# Nanobody recognition of a Streptomyces CPCC domain

The target is a cysteine-rich CPCC domain-containing protein from Streptomyces, and the sequence used here may be just one domain of it.

Target sequence: MNKDPEYVCRICGFDFEDVATWECGFPQYVICICCGMESGLEDTDLEKVRNYRAEWVANGALWASPRHQPENWDVLAQMANISAGWR

The binder is a 122-residue nanobody (VHH), which starts as: QVQLQESGGGLVQAGGSLRLSCAAAGRTSGIASMGWFRQAPGKEREFVGTMNWGGSTTYYADSVKGRFIISRDNAKNTVYLQMNSLKPEDTAVYYCAAAWRDSSTGRYDIYWGQGTQVTVSS

Predicted starting complex, target first:
């Protein structure tokens, strides 16, 4: 069981900074303001993560909460935050 | 909306340098950023670096910081990757990517080039 908290969305790489999305192998049911994934739903294994990411990108990589989108948002740079195991 | 053409790949000895180019054509006024990814055999495609098109802000993977430099030629809609101090672990197919943004809808589309092989021999 991974004891380290995860602060980066497995789907899109959004960094929650101080809000864990997964902790000790358990989802925290946090909704990503960028891609809309709720931790624990469709991000529980790599195949599901890749399927959701592909759909999110195909639909235009839209923010679930548009008011939170940074002015100079770089979707390519954000996806770099995705850990190797979730790419 | 956008077509990407990479060039400049090839074989180089460790410690050497190469410069990759990626020319964008089509509806290039919508480009929000351009950058480079790479895929080594048996590995997933990984981020190398990007340049934000509106400014000159660049982001690099830790593995290439200080060795690789992204630059651009706005007149030709071309991004470059100057690769210095090359190592055998830099061997990969290098892909150009562009994030294109529709200003009316806010949608992003990601376009990819066909890839160019870089091989670094020891």
């Amino acid at each position: 069981m991974n004891k380290d908290p995860e602060y980066v969305c497995r789907i899109c790489g959004f960094d929650f900074e101080d809000v864990a999305t997964w902790e000790c192998g358990f989802p925290q049911y946090v909704i990503c303001i960028c891609c809309g994934m709720e931790s624990g739903l469709e991000d529980t294994d790599l195949e599901k993560v890749r399927n959701y990411r592909a759909e999110w990108v195909a639909n235009g990589a839209l923010w679930a909460s548009p008011r939170h989108q940074p002015e100079n948002w770089d979707v390519l740079a954000q996806m770099a935050n995705i850990s190797a195991g979730w790419r | 909306q956008v077509q990407l053409q990479e060039s400049g790949g090839g074989l180089v000895q460790a410690g050497g340098s190469l410069r990759l180019s990626c020319a964008a054509a089509g509806r290039t006024s919508g480009i929000a950023s351009m950058g480079w990814f790479r895929q080594a055999p048996g590995k997933e495609r990984e981020f190398v670096g990007t340049m934000n098109w509106g400014g000159s802000t660049t982001y690099y993977a830790d593995s290439v910081k200080g060795r690789f430099i992204i630059s651009r030629d706005n007149a030709k809609n071309t991004v470059y990757l100057q690769m210095n101090s090359l190592k055998p672990e830099d061997t990969a197919v290098y892909y150009c990517a562009a994030a294109w943004r529709d200003s009316s809808t806010g949608r992003y589309d990601i376009y990819w080039g066909q890839g160019t092989q870089v091989t670094v021999s020891s």

Numbering runs sequentially along each chain and follows no antibody scheme. The site on the target combines a helix bearing Leu76, Ala77 and Ala80, the preceding loop from Gln69 to Asp74, and a stretch from Asn59 to Leu62. The nanobody meets it with its three complementarity-determining regions (CDRs) and part of its framework, whose Glu44 forms a salt bridge with target Arg50.

All structures and binding outcomes here are a model's predictions, and none comes from an experiment. Each variant is made from, and compared with, the best design so far, called the parent sequence.

## CDR3 at the target's helix and loops

The substitution A97L is predicted to be neutral, and the parent sequence is kept. Binder Ala97, at the base of CDR3, rests against target Leu76, and leucine does the same, while binder Ser33 also comes into contact with Leu76. There appears to be room for a larger aliphatic side chain, but little to gain from it.

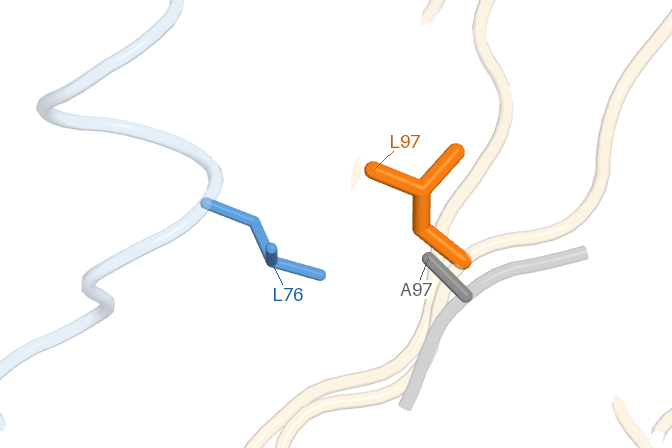
A97L beside target Leu76, with the old side chain in gray, the new one in orange and the target in blue. The close-ups each come from a single predicted structure, whose polar contacts are dashed; the text goes by what most predictions agree on, which may be fewer bonds.

A98L with A99L ranks far worse. In the parent sequence, CDR3 residue Ala98 only grazes target Leu76, while Ala99 lies against it. With both leucines, the model cannot place the nanobody reliably. Crowding at the base of the loop is a plausible cause, though neither substitution can be singled out.

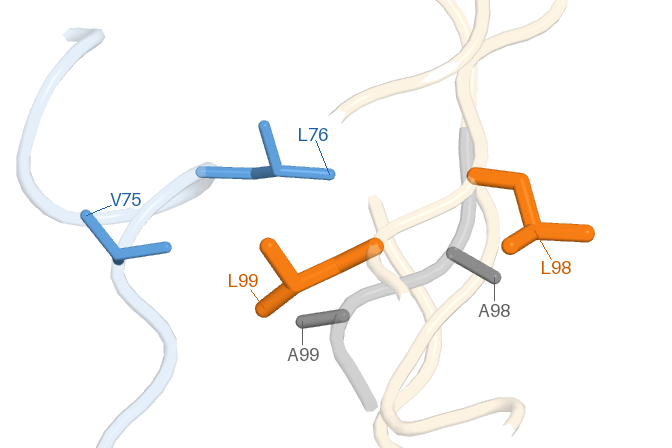
A98L and A99L with target Val75 and Leu76.

Further along CDR3, R107M with Y108V makes the nanobody far less likely to bind, by the model. Binder Arg107 hydrogen-bonds to the backbone of target Asn59 and lies against Gly60 and Leu62. Binder Tyr108 makes a backbone-to-backbone hydrogen bond with target Gly60, bonds to Gln69 and contacts Trp73. The variant has no dependable binding mode, perhaps because neither new side chain can replace the polar groups removed.

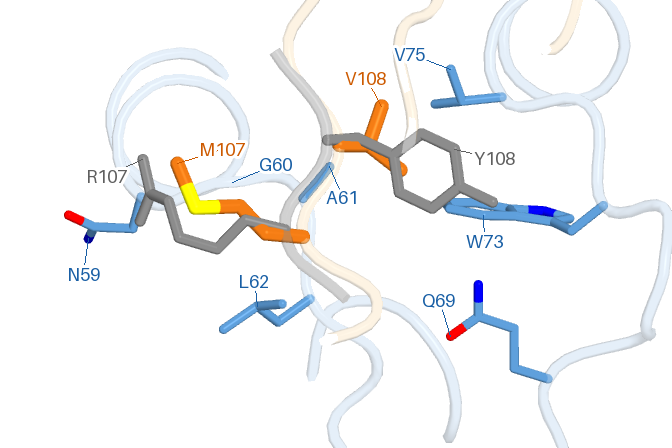
R107M and Y108V among target Asn59, Gly60, Leu62, Gln69 and Trp73.

Combining A97L with I110H is predicted to be strongly deleterious. Both original CDR3 residues touch target Leu76, and the variant's complex is too uncertain to yield contacts. Since A97L alone is neutral, suspicion falls on the histidine, whose polar ring may be a poor partner for an aliphatic surface.

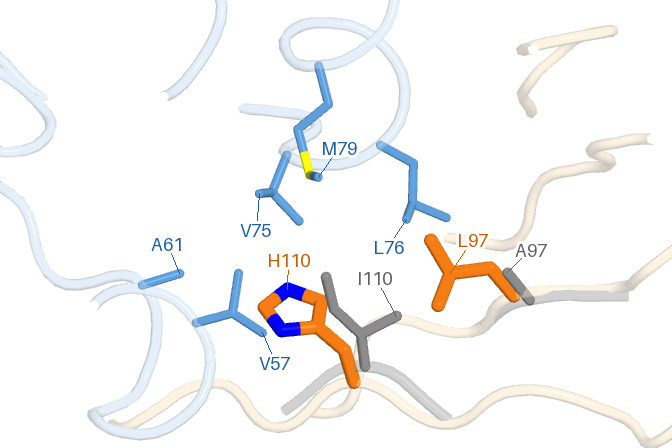
A97L and I110H laid onto the parent's pose, near target Val57, Val75, Leu76 and Met79.

## The CDR2 strand and the CDR3 tyrosine

The M51N variant ranks better and becomes the parent sequence. Neither methionine nor asparagine at this CDR2 position keeps a consistent contact with the target, so the contacts do not explain the gain. An indirect effect is conceivable, because the binder residues on either side, Thr50 and Asn52, hydrogen-bond to target Asp74 and the backbone of Asn72, respectively.

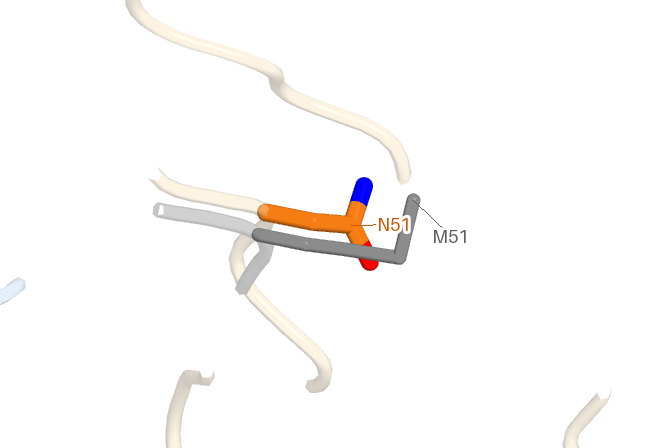
M51N, with no target residue near enough to be drawn.

Back in CDR3, Y108R ranks far worse. The tyrosine engages target Gly60, Gln69 and Trp73, whereas with arginine the model finds no convincing arrangement of the two proteins. Arginine can donate hydrogen bonds, but its flexible, charged side chain probably cannot reproduce the fit of a rigid aromatic ring.

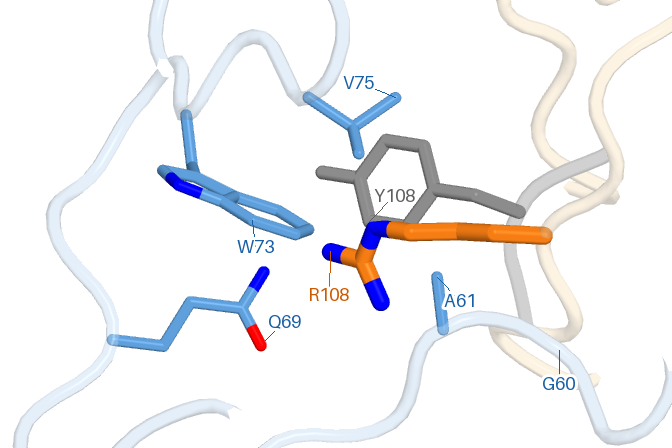
Y108R with target Gly60, Ala61, Gln69, Trp73 and Val75.

Y108L, at the same position, is predicted to be highly deleterious. The tyrosine's contacts again give way to an uncertain complex. Leucine is hydrophobic but offers neither a ring for target Trp73 nor a hydroxyl for Gln69. Taken with the arginine and valine variants, this suggests that the site favors tyrosine's combination of shape and hydrogen bonding.

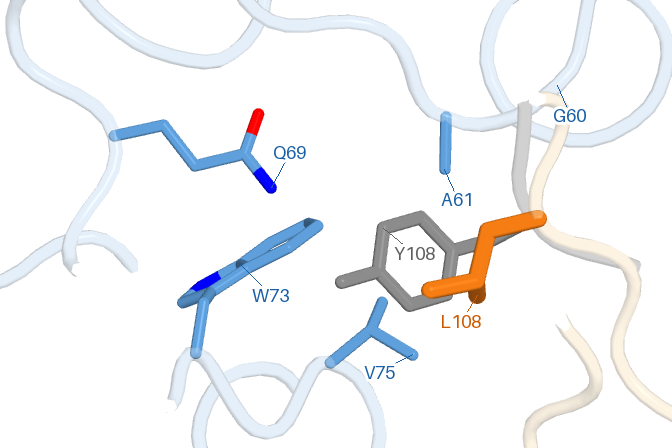
Y108L laid onto the parent's pose, near target Gly60, Gln69 and Trp73.

## The target's loops around Asp74 and Gly60

Together, S33T and G55S are predicted to be beneficial, and both are carried forward. In CDR1, Thr33 keeps the serine's hydrogen bond to target Asp74 and, with its extra methyl group, adds packing against Asp74 and Leu76. In CDR2, Ser55 reaches target Asn72, where glycine has no lasting contact. Binder Ala97 meanwhile loses touch with Leu76. Both small additions plausibly tighten the fit, and the gain cannot be assigned to either alone.

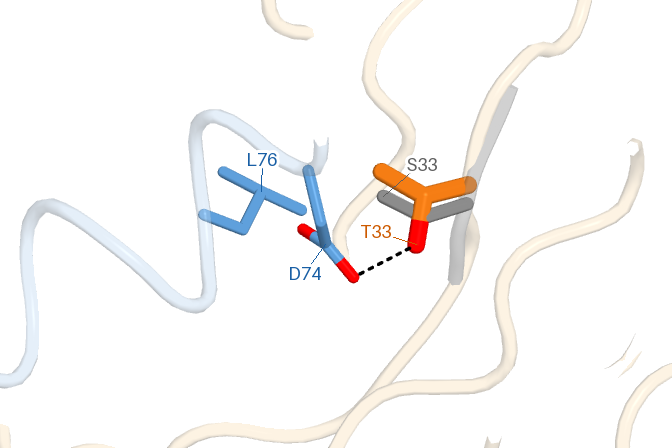
S33T with target Asp74 and Leu76.

The variant carrying G54L and R107K ranks worse. In CDR2, Leu54 turns a marginal contact with target Asn72 into a fuller one. In CDR3, Lys107 still lies against target Gly60 and Leu62, but loses the arginine's packing with Asn59 and its hydrogen bonds to the backbones of Ala58 and Asn59. Lysine's single amino group may be unable to span carbonyls as a broad guanidinium does, although replacing a loop glycine could carry its own cost.

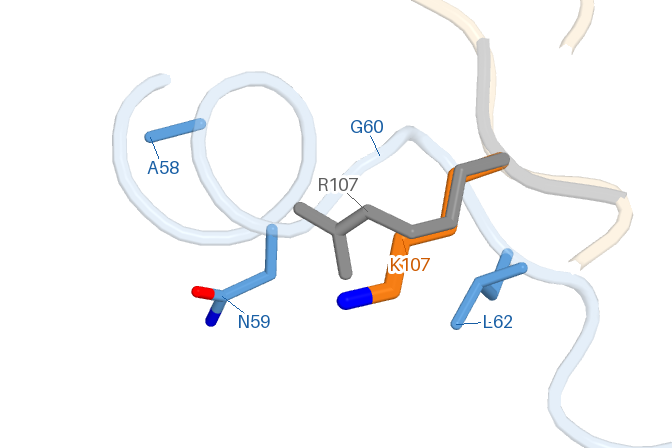
R107K with target Ala58, Asn59, Gly60 and Leu62.

## CDR3 over target Val75 and Leu76

With A99N, the model finds binding far less likely. Binder Ala99 sits against target Leu76, and the asparagine variant cannot be positioned with any certainty. A larger, polar amide would presumably have to shed water beside a side chain that offers no hydrogen bond in return.

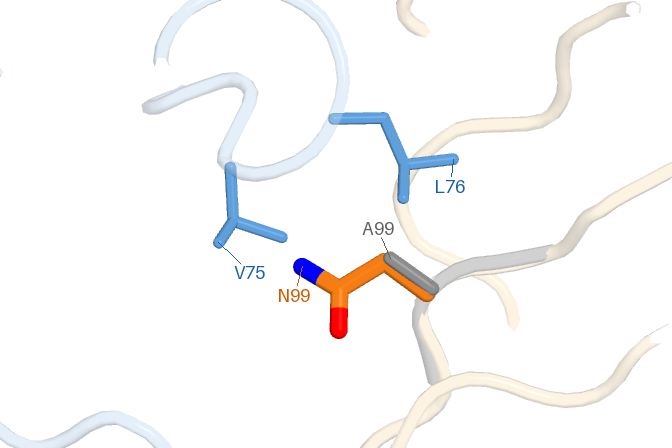
A99N laid onto the parent's pose, beside target Val75 and Leu76.

One residue earlier, A98G ranks better and joins the parent sequence. Glycine, like alanine, only brushes target Leu76, and the changes appear nearby: binder Ile110 gains contact with target Val75, while binder Ala99 eases away from Leu76. Removing the methyl group may let CDR3 settle differently over this hydrophobic patch.

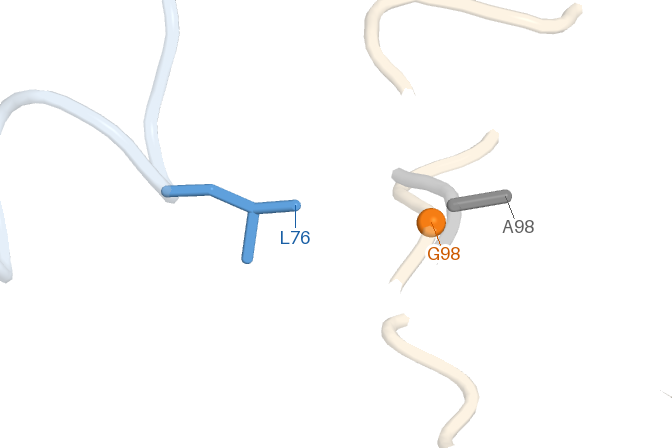
A98G beside target Leu76.

G98I is predicted to be deleterious. Isoleucine has no more than the glycine's glancing contact with target Leu76. Binder Ala99 returns to Leu76, Ile110 loses target Val75, and binder Tyr59 loses its contact with target Asp74. This largely reverses the previous shift, supporting the inference that bulk at position 98 changes how the loop is seated.

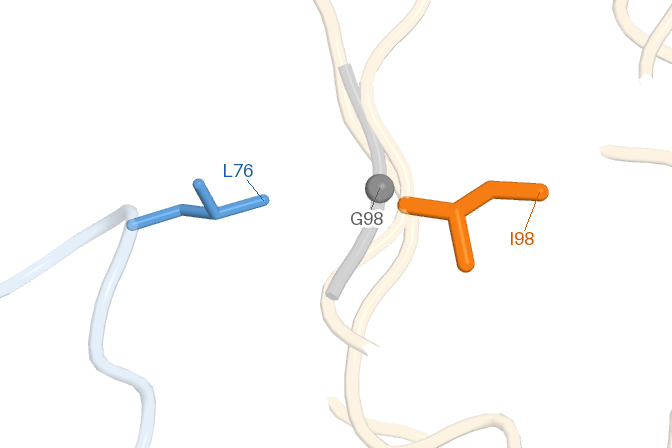
G98I beside target Leu76.

The A99P variant ranks far worse. By now binder Ala99 only skims target Val75 and Leu76, yet proline leaves the model without a credible complex. Such light contacts hardly explain the loss. Proline restricts the backbone and removes its amide hydrogen, which could distort the base of CDR3.

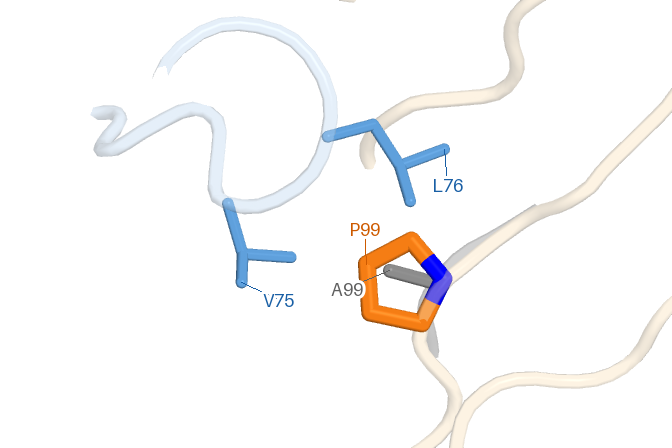
A99P laid onto the parent's pose, beside target Val75 and Leu76.

Near the other end of CDR3, I110Y is predicted to be strongly deleterious. Isoleucine contacts target Val57, Val75 and Leu76, and tyrosine keeps these while adding Ala61. Elsewhere, binder Asn52 gains contact with target Asp74, but the salt bridge from binder Glu44 to target Arg50 disappears. The larger ring may shift the whole nanobody, so that extra local contact comes at the expense of a distant interaction.

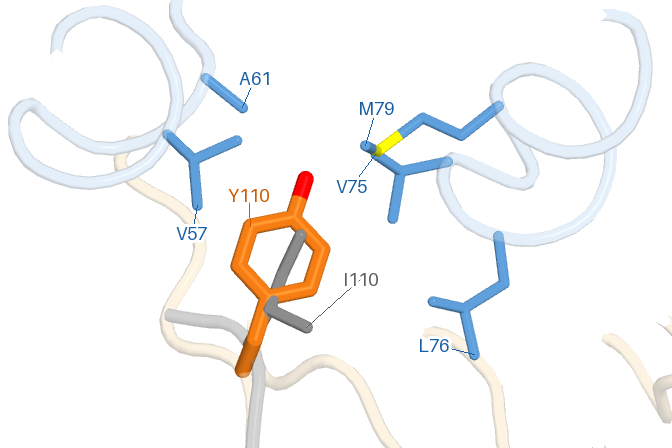
I110Y among target Val57, Ala61, Val75, Leu76 and Met79.

Pairing A99G with R107K leaves the design much less likely to bind, by the model. Gly99 retains the alanine's faint contact with target Leu76 but not with Val75, and binder Ala97 regains Leu76. Lys107 touches target Gly60 and Leu62, giving up the arginine's contact with Asn59 and its hydrogen bond to the Ala58 backbone. Both lysine variants thus lose backbone bonding, though added flexibility at position 99 may also contribute here.

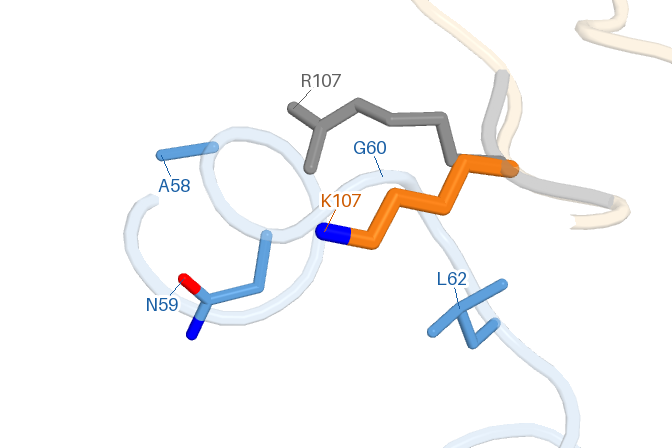
R107K near target Ala58, Asn59, Gly60 and Leu62.

## The CDR2 face and the CDR3 arginine

Y59V ranks about the same as the parent sequence and is not adopted. Binder Tyr59, in CDR2, lies against target Asp74 and Ala77, whereas the shorter valine makes no persistent contact. The ring's packing therefore seems to contribute little, a reminder that a visible contact need not be an important one.

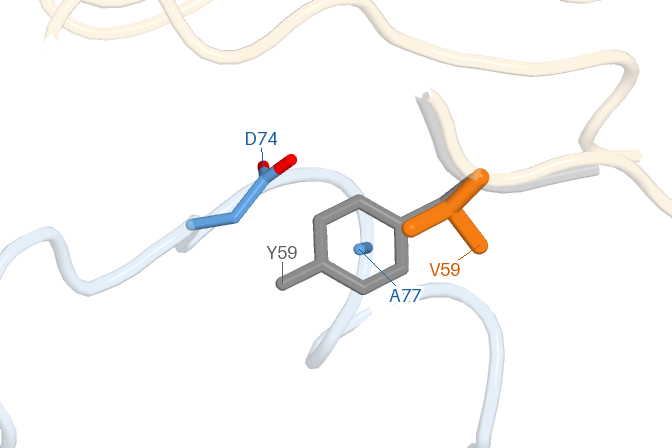
Y59V with target Asp74 and Ala77.

N52Y with R107Y is predicted to be severely deleterious. Binder Asn52 hydrogen-bonds to the backbone of target Asn72, and binder Arg107 bonds to that of Ala58 while touching Asn59 and Gly60. With both tyrosines, no trustworthy complex emerges. Bulky rings probably cannot match the geometry of these bonds, but the effects of the two substitutions are not separated.

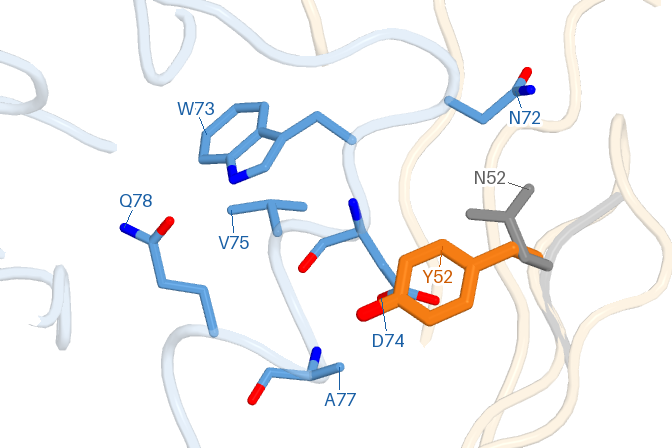
N52Y laid onto the parent's pose, near target Asn72, Trp73, Asp74 and Ala77.

## The assembled interface

The best design carries S33T, M51N, G55S and A98G. It ranks far better than the starting nanobody, and its interface is predicted with confidence.

Final sequence: QVQLQESGGGLVQAGGSLRLSCAAAGRTSGIATMGWFRQAPGKEREFVGTNNWGSSTTYYADSVKGRFIISRDNAKNTVYLQMNSLKPEDTAVYYCAGAWRDSSTGRYDIYWGQGTQVTVSS

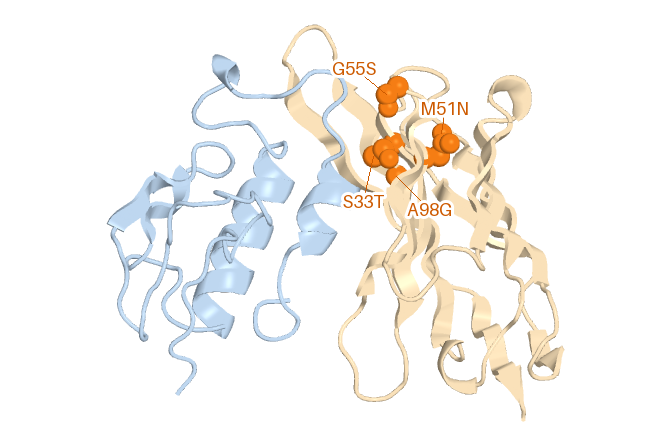
The whole final complex, with the target in pale blue, the binder in pale orange and the side chains that differ from the start as orange spheres.

The predictions favor a binder that covers the target's hydrophobic patch around Leu76 and surrounds it with hydrogen bonds. Framework Phe37 and Phe47 cover target Leu76, Ala77 and Ala80, and an aliphatic Ile110 spans Val57, Val75 and Leu76. Small hydroxyl side chains at binder positions 33 and 50 bond to target Asp74, while binder Asn52 and Ser55 meet Asn72 and Glu44 pairs with Arg50. In CDR3, the model favors tyrosine at 108 and, less certainly because it is never changed alone, arginine at 107.

Away from the main contacts, the predictions prefer asparagine at binder position 51 and glycine at 98, with alanine retained at 99. They tolerate leucine at 97 and valine at 59. They argue against bulk at 98, a polar amide or proline at 99, polar rings at 110, and loss of the tyrosine at 108.